The starting design is a 113-residue nanobody set against the helices of a four-helix bundle protein from Roseisolibacter sp. H3M3-2 (the target sequence may be one domain of that protein). All structures and binding outcomes here are computational predictions, not experimental measurements.

Target sequence: MREPLRSHEPAASYHELRAWQQAIRLTETLGPLTAALHRSERRALGDQLMRAATSVHANTAEGSGRAGRRDMLRFLTIAWSSLLEVESHLVEAASIPRCPRALVSDARAEARRAGILLAALRRSLST

Starting design: DVQLQASGGGSVQAGGSLRLSCVASQNIDDFYLSGWYRQVPGSQRERVALISKYGTLYAGSVEGRFTISRDNAKNSIYLQMNNLKPEDSAVYYCRALRRGTYWGQGTQVTVSS

Co-folded model of the target and the binder:
Amino acid sequence: MREPLRSHEPAASYHELRAWQQAIRLTETLGPLTAALHRSERRALGDQLMRAATSVHANTAEGSGRAGRRDMLRFLTIAWSSLLEVESHLVEAASIPRCPRALVSDARAEARRAGILLAALRRSLST
Amino acid sequence: DVQLQASGGGSVQAGGSLRLSCVASQNIDDFYLSGWYRQVPGSQRERVALISKYGTLYAGSVEGRFTISRDNAKNSIYLQMNNLKPEDSAVYYCRALRRGTYWGQGTQVTVSS
Repeated sequence: MREPLRSHEPAASYHELRAWQQAIRLTETLGPLTAALHRSERRALGDQLMRAATSVHANTAEGSGRAGRRDMLRFLTIAWSSLLEVESHLVEAASIPRCPRALVSDARAEARRAGILLAALRRSLST
Repeated sequence: DVQLQASGGGSVQAGGSLRLSCVASQNIDDFYLSGWYRQVPGSQRERVALISKYGTLYAGSVEGRFTISRDNAKNSIYLQMNNLKPEDSAVYYCRALRRGTYWGQGTQVTVSS
């Protein structure tokens, strides 16, 4: 027996909202990095990273379910702010000597891709 | 502190179906992200499907054939695999992200021509 997920796929037109898929991949990429941060006694930073990244795709999904462009844009702006938080935490993670540089670099690449898509989506709704 | 137990693997002929199950030791609503991954010997573990409270994501190679789902009452995450192909043969692992990363033990899927 299968129970449908409470949330659905981000809108029927999620291809214009590919930003959600990239935000999910950002969250996925943070797994190894947060594990490394926990081993380096930086659990709080790892938790903050994961929460901010989750907020990116949560607010992107929330926006895609809205009927109005203004309301969609409001949630996408929250998602953008959460992405800036991720970037700030990644800068801090990069300063930790025992934190693997490759894991930070991978996360920054995914965050950059999410940022490009979020910015494009926000622009399309502003016109 | 999260334990994941994967099951449901086996051998099937091409075109067949299997359903993988992953039972979690705690409420799956607390997971930021859950998913299924697979690995063939000598290769890196690859994403198959991801699920959160906000939606799902599939690898291109399985989209339309595989369905990931959650059953909160049973604390379980499922992967329904239809129209299986020999290239789907791998060890499958479930994963959950909460305060850390947790992996289930692998379950072997073997698809013969």

Numbering runs sequentially along each chain and follows no antibody scheme. In the binder's CDR1, Tyr32 lies against target Met50, Arg51 and Thr54, and Leu33 against target Ile24, Thr27 and Glu28. That glutamate also takes a hydrogen bond from binder Tyr37 and a salt bridge from binder Arg47, both framework residues. In CDR2, Leu50 and Leu57 flank target Ile24, while Tyr54 rests on target His57 and Ala58. In CDR3, Leu97 covers target Thr27, Gly31 and Met50, and Arg99 pairs with target Asp47. All substitutions are in the binder.

## Design 1: Y54S/T56L

Problem: Binder Tyr54 rests on target His57 and Ala58, and binder Thr56 grazes target Glu9 and Trp20. How does Y54S/T56L compare with the start?

Solution: It scores above the start and becomes the best design so far. The pose shifts, and Ser54 hydrogen-bonds to target Trp20 and His57, while Leu56 only brushes Trp20. Binder Leu97 gains target Glu28, though binder Leu33 and Leu50 leave target Ile24 and binder Tyr32 leaves target Thr54. A short hydroxyl side chain may reach the two ring nitrogens more easily, but this pair alone cannot assign credit.

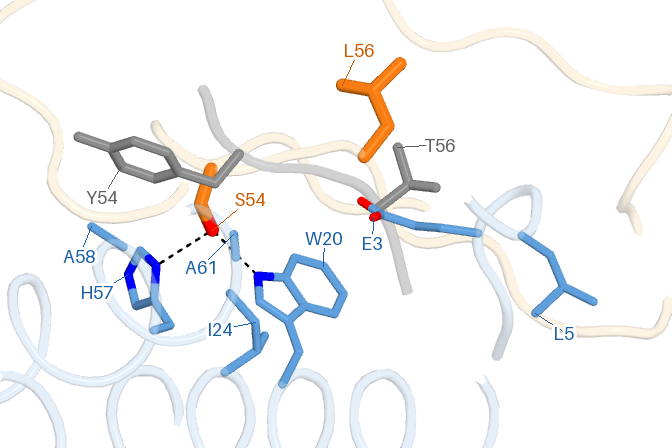
Y54S/T56L near target Trp20, His57 and Ala58, with old side chains in gray, new ones in orange and target residues in blue. Each close-up shows one of several predicted models, with close polar atoms joined by dashes; the text goes by what most predictions agree on, which may be fewer bonds.

## Design 2: L57F/Y58K

Problem: Binder Leu57 sits against target Trp20, Gln21 and Ile24, while binder Tyr58 has no lasting target contact. What does L57F/Y58K do?

Solution: The pair is predicted to impair binding severely, and the model finds no reliable placement. Phenylalanine may be too bulky for the leucine's site, or the loop may need its tyrosine. Neither substitution is isolated.

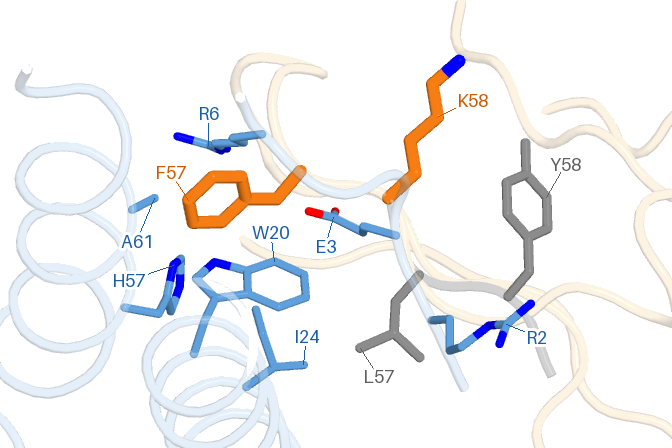
L57F/Y58K laid onto the earlier pose, near target Glu3, Trp20 and Ile24.

## Design 3: A59S

Problem: Binder Ala59, in CDR2, makes no steady contact with the target. What follows from adding a hydroxyl with A59S?

Solution: The design scores far below the best so far, and its position on the target becomes uncertain. Contacts do not explain this, although an effect on the loop's shape is possible.

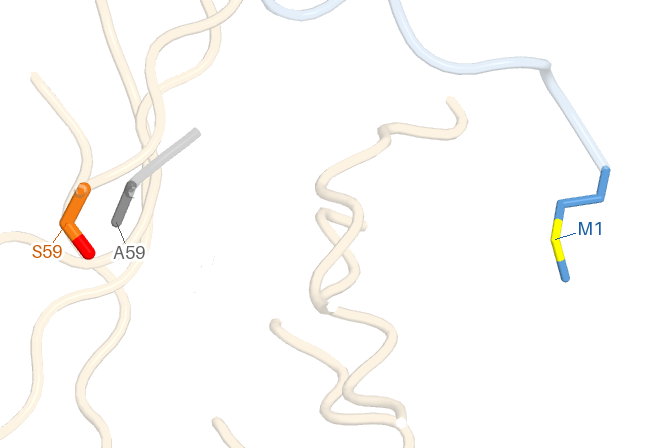
A59S with target Met1.

## Design 4: G55N

Problem: Binder Gly55 lightly touches target Trp20. How does G55N fare?

Solution: The calculation strongly disfavors it and settles on no dependable pose. Glycine permits tight turns and takes little room, so asparagine may strain CDR2 or crowd the tryptophan.

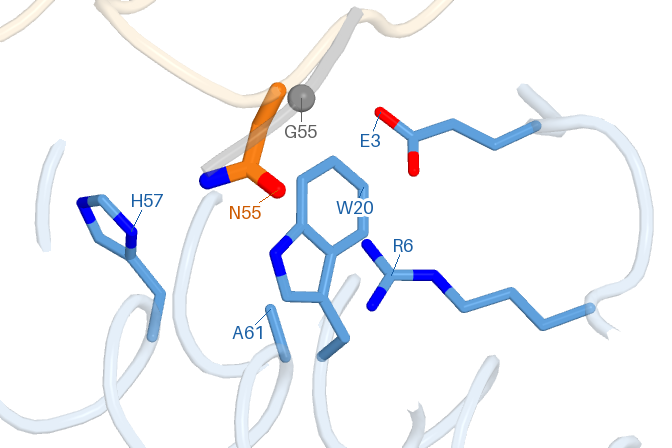
G55N overlaid on the earlier pose, near target Trp20 and His57.

## Design 5: T101R

Problem: Binder Thr101, in CDR3, lies against target Gly31. What is the effect of T101R?

Solution: It comes out far behind in the prediction, without a credible docked arrangement. A glycine in a helix offers a shallow surface close to the backbone, which may suit a long, positive side chain poorly.

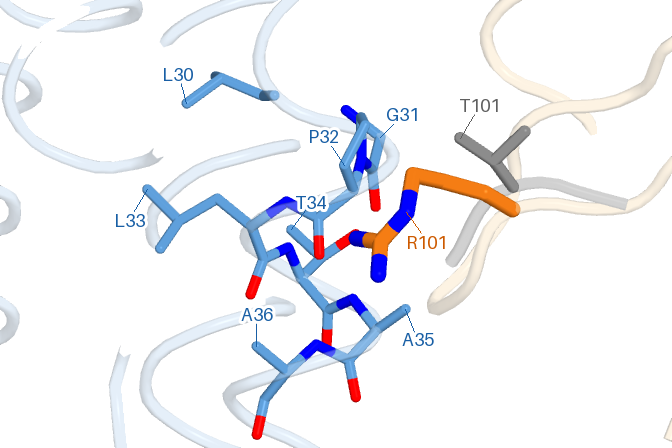
T101R placed on the earlier pose, near target Gly31, Pro32 and Ala35.

## Design 6: Y32L

Problem: Binder Tyr32 now leans on target Met50. How does Y32L, which trades its ring for a branched aliphatic group, compare?

Solution: The substitution is predicted to be highly deleterious, leaving the complex ill defined. Methionine often associates well with aromatic rings, and leucine may lack the reach or flat face needed here.

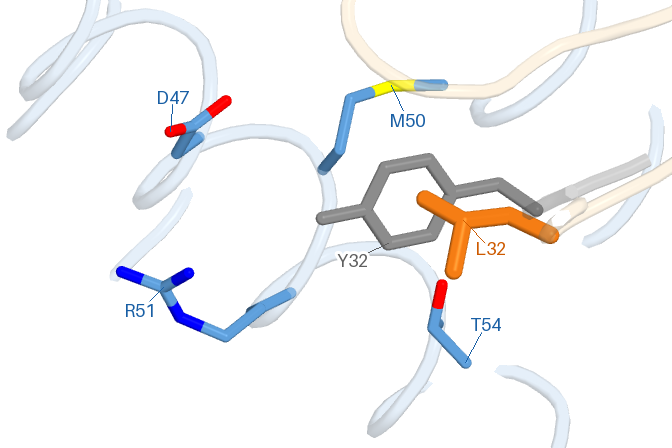
Y32L superimposed on the earlier pose, near target Met50, Arg51 and Thr54.

## Design 7: Y58S

Problem: Binder Tyr58 has no persistent partner on the target. What happens with the much smaller side chain of Y58S?

Solution: The design scores far below the best so far and cannot be placed with confidence. No lost target contact accounts for this, so the ring may instead support the nanobody's own structure.

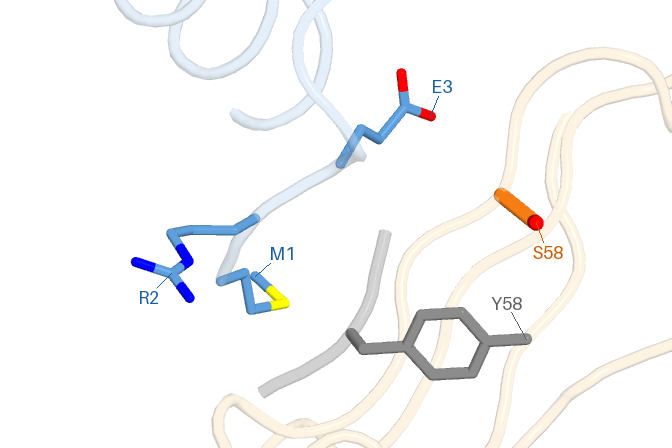
Y58S laid onto the earlier pose, with target Met1, Arg2 and Glu3.

## Design 8: S54I

Problem: Binder Ser54 hydrogen-bonds to target Trp20 and His57. What does the hydrophobic substitution S54I do?

Solution: It is predicted to impair binding greatly, and no trustworthy pose emerges. Isoleucine cannot make the hydroxyl's hydrogen bonds, and its branched side chain probably crowds the site.

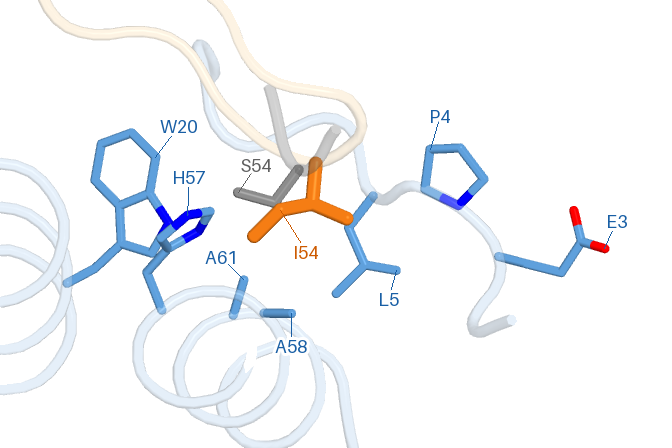
S54I near target Trp20, His57, Ala58 and Ala61.

## Design 9: S54T/L57F

Problem: Binder Ser54 bonds to target Trp20 and His57, and binder Leu57 contacts target Trp20, Gln21 and Ile24. How does S54T/L57F fare?

Solution: The pair is heavily disfavored by the calculation, with the docking left unresolved. Threonine keeps a hydroxyl but adds a methyl, so both positions grow beside target Trp20. Crowding is plausible, but either substitution could be responsible.

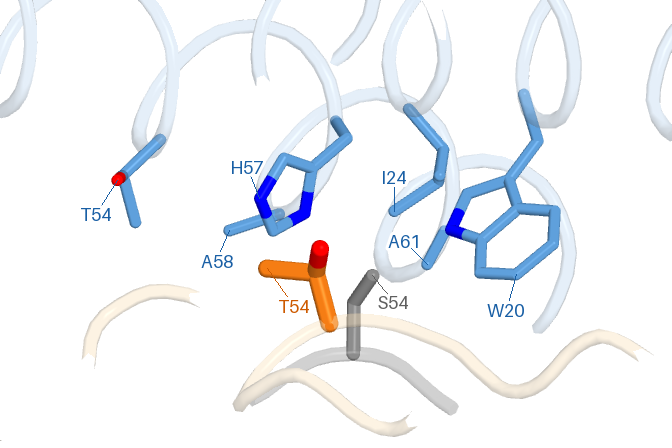
S54T from this pair, overlaid on the earlier pose near target Trp20, His57 and Ala58.

## Design 10: Y58L

Problem: Binder Tyr58 forms no steady contact with the target. What comes of putting a sizable nonpolar residue there with Y58L?

Solution: This design comes out far behind in the prediction and has no reliable pose. As with serine, target contacts offer no explanation. Hydrophobicity alone does not appear to replace the tyrosine.

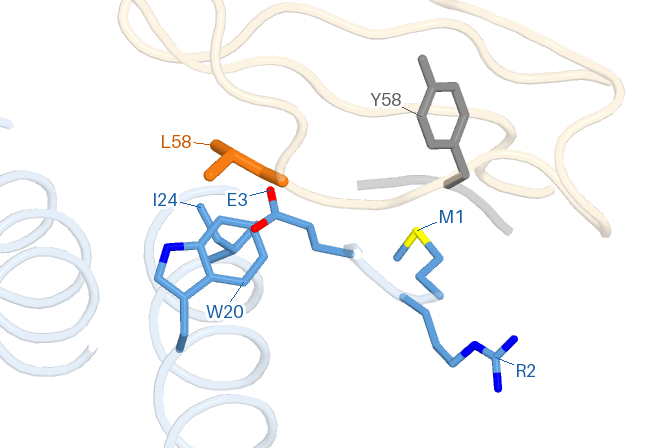
Y58L placed on the earlier pose, with target Met1, Glu3 and Trp20.

## Design 11: S52T

Problem: Binder Ser52 skims target Trp20, Ile24 and His57. What does the extra methyl of S52T do?

Solution: It is predicted to improve binding, and this becomes the best design so far. Thr52 now nestles against target Ile24, so the methyl probably fills a small hydrophobic gap. Elsewhere, binder Lys53 gains target Thr54 and binder Thr101 gains target Pro32, while binder Leu33 loses target Thr27 and binder Leu97 loses target Glu28.

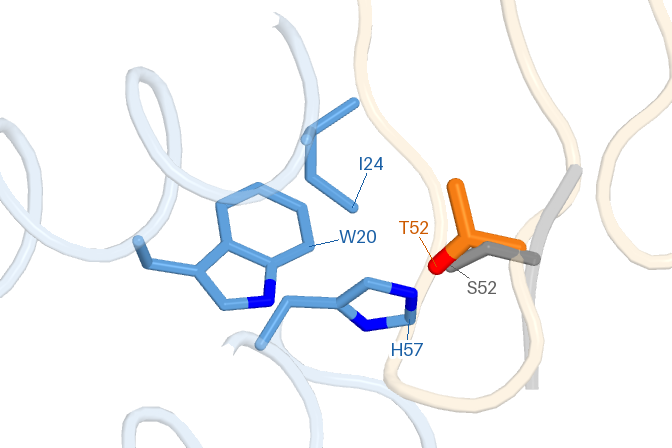
S52T near target Trp20, Ile24 and His57.

## Design 12: K53Y

Problem: Binder Lys53 lies along target Thr54. How does K53Y compare with the best design so far?

Solution: It scores below that design and is dropped. Tyr53 contacts target Ala58 instead. Binder Arg99 loses its salt bridge to target Asp47, and binder Thr101 leaves target Pro32. The stiff ring may tilt the nanobody enough to loosen CDR3.

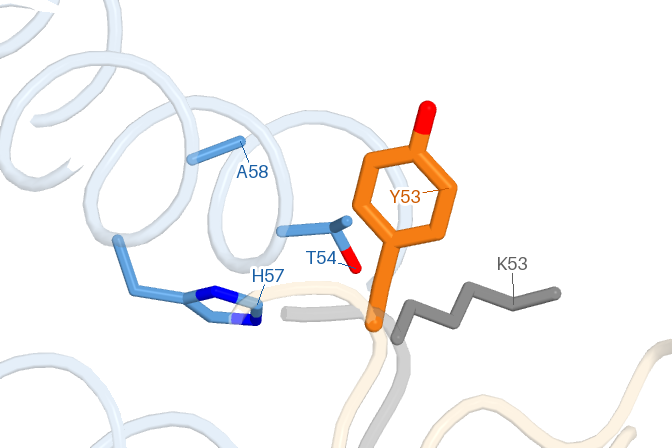
K53Y near target Thr54, His57 and Ala58.

## Design 13: Y58L/G100L

Problem: Binder Tyr58 lacks a steady target contact, and binder Gly100 just reaches target Gly31, Thr34 and Ala35. What does Y58L/G100L give?

Solution: The combination is predicted to be very deleterious, and its placement is uncertain. Leu100 might crowd the helix, but Y58L was already strongly disfavored alone, so G100L cannot be judged separately.

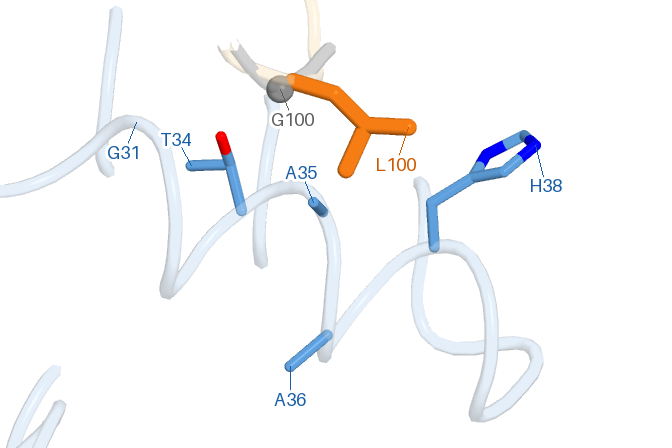
G100L from this pair, laid onto the earlier pose near target Gly31, Thr34 and Ala35.

## Design 14: Y32L

Problem: Binder Tyr32 still contacts target Met50. How does Y32L behave with Thr52 in the binder?

Solution: It scores far below the best design so far, again without a dependable pose. Seeing this in two backgrounds strengthens the inference that the methionine is better served by tyrosine's ring.

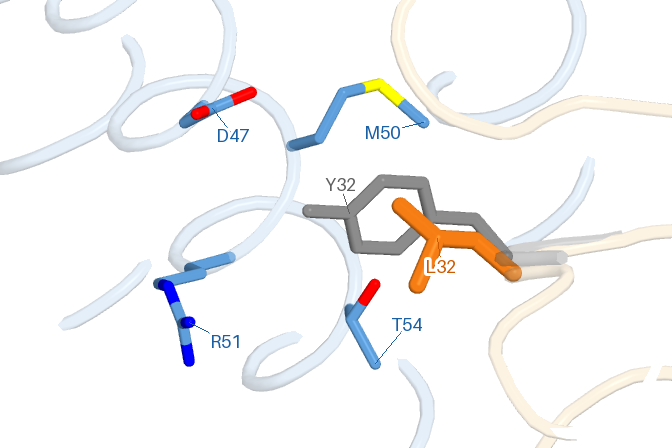
Y32L overlaid on the earlier pose, near target Asp47, Met50 and Arg51.

## Design 15: L56T

Problem: Binder Leu56 grazes target Pro4, Leu5, Ser7 and Trp20. What happens when L56T restores the starting residue?

Solution: The substitution is predicted to be neutral, and Leu56 stays. Thr56 brushes only target Trp20. Binder Leu33 regains target Thr27, while binder Ser54 loses a contact with target Ala58 and binder Thr101 one with target Pro32. Position 56 seems peripheral, which points to Y54S as the useful half of design 1.

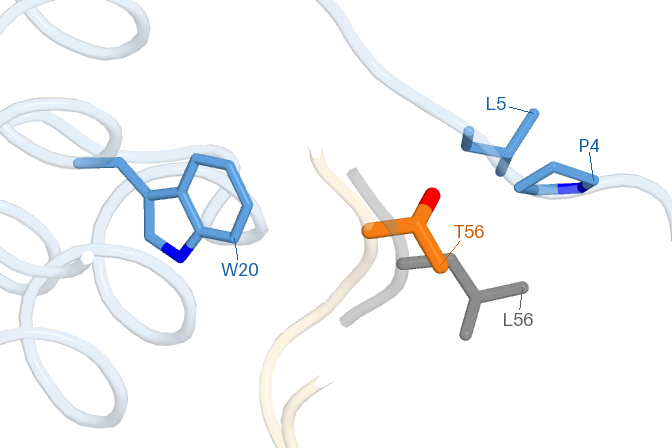
L56T near target Pro4, Leu5 and Trp20.

## Design 16: T101D

Problem: Binder Thr101 rests against target Gly31 and Pro32. What is the effect of introducing a negative charge with T101D?

Solution: The calculation favors it, making it the best design so far. Asp101 keeps only the contact with target Gly31 and forms no new salt bridge, so contacts do not explain the gain. Taken with T101R, the result suggests that a short acidic residue suits this spot better than a long basic one.

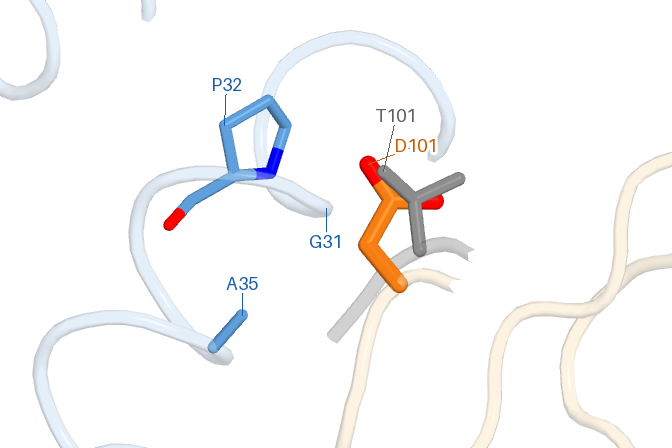
T101D near target Gly31, Pro32 and Ala35.

## Design 17: L33F

Problem: Binder Leu33 touches target Thr27 and Glu28. How does the larger side chain of L33F fare?

Solution: It comes out about level in the prediction, and Leu33 is retained. Phe33 touches the same target residues, while binder Leu97 loses target Thr27 and binder Arg99 loses its salt bridge to target Asp47. The site apparently accepts either hydrophobic residue, with no net reward for size.

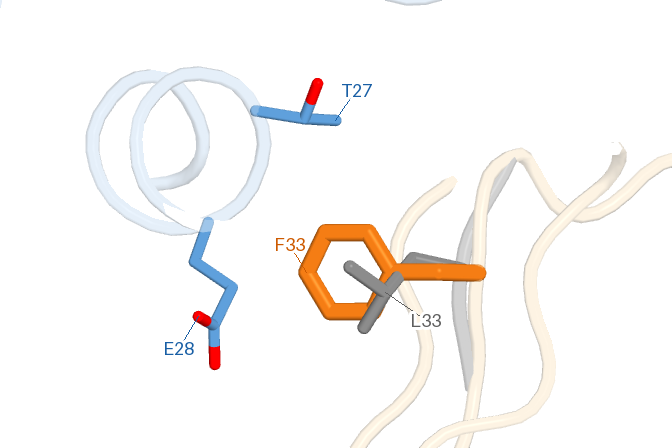
L33F beside target Thr27 and Glu28.

## Design 18: S54Y

Problem: Binder Ser54 hydrogen-bonds to target Trp20 and His57 and sits against His57 and Ala58. What does a return to tyrosine, S54Y, do?

Solution: It is predicted to impair binding sharply. The pose shifts, and Tyr54 still contacts target His57 and Ala58, but a backbone hydrogen bond with target Tyr14 replaces both of serine's bonds. Binder Lys53 also leaves target Thr54. This isolates position 54 and supports the inference that a small hydroxyl side chain fits best.

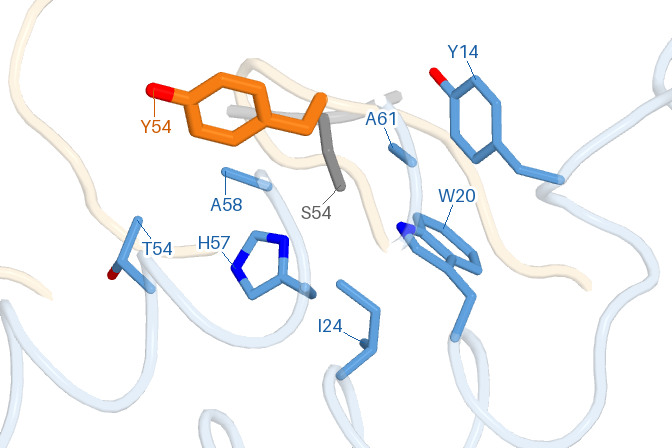
S54Y near target Tyr14, Trp20, His57 and Ala58.

## Design 19: S54Y/D101S

Problem: Binder Ser54 bonds to target Trp20 and His57, and binder Asp101 lies against target Gly31. How does S54Y/D101S compare?

Solution: The pair scores far below the best design so far, and the model cannot position it reliably. S54Y alone causes a large drop, so little can be inferred about Ser101.

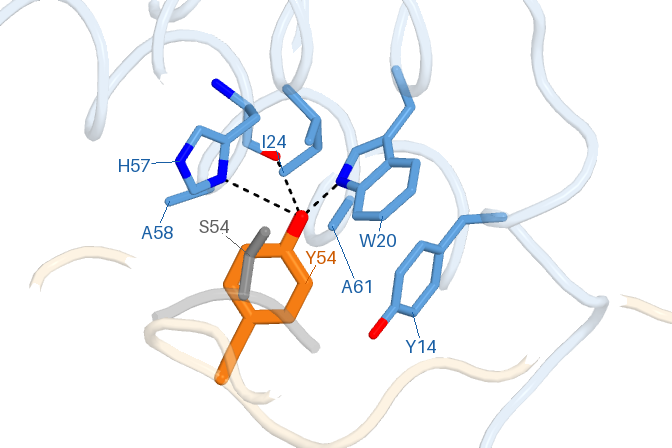
S54Y from this pair, near target Tyr14, Trp20 and His57.

## What the predictions favor

The best design overall is design 16, which carries S52T/Y54S/T56L/T101D. It scores far above the start, and its interface is predicted with confidence.

Final design: DVQLQASGGGSVQAGGSLRLSCVASQNIDDFYLSGWYRQVPGSQRERVALITKSGLLYAGSVEGRFTISRDNAKNSIYLQMNNLKPEDSAVYYCRALRRGDYWGQGTQVTVSS

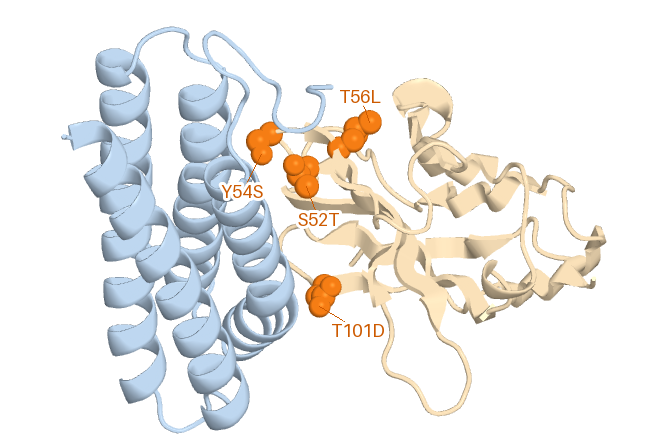
The whole final complex, with the target in pale blue, the binder in pale orange and side chains that differ from the start as orange spheres.

Around target Trp20, Ile24 and His57, the predictions favor a closely fitted CDR2: Ser54 to hydrogen-bond with both rings, Thr52 against the isoleucine, glycine at 55, and Leu57 across target Trp20, Gln21 and Ile24. Binder Lys53 is preferred to tyrosine beside target Thr54. Binder Ile51 and Leu56 reach target Met1, although threonine does about as well at 56.

On the rest of the surface, the calculation prefers binder Tyr32 to leucine against target Met50, accepts leucine or phenylalanine at binder position 33, and favors aspartate at 101 beside target Gly31. Other contacts in the final model involve positions that were never varied. Target Glu28 is held by binder Tyr37, Arg47 and Leu50, with binder Arg95 bonding to its backbone. Binder Leu97 covers target Thr27, Gly31 and Met50, and binder Arg99 lies against target His38 and pairs with target Asp47.

The predictions argue against isoleucine or tyrosine at binder position 54, asparagine at 55 and arginine at 101. Phe57 appears only in disfavored pairs, so it remains suspect. They also favor keeping binder Tyr58 and Ala59, where every replacement tried scores far lower even though neither residue steadily touches the target.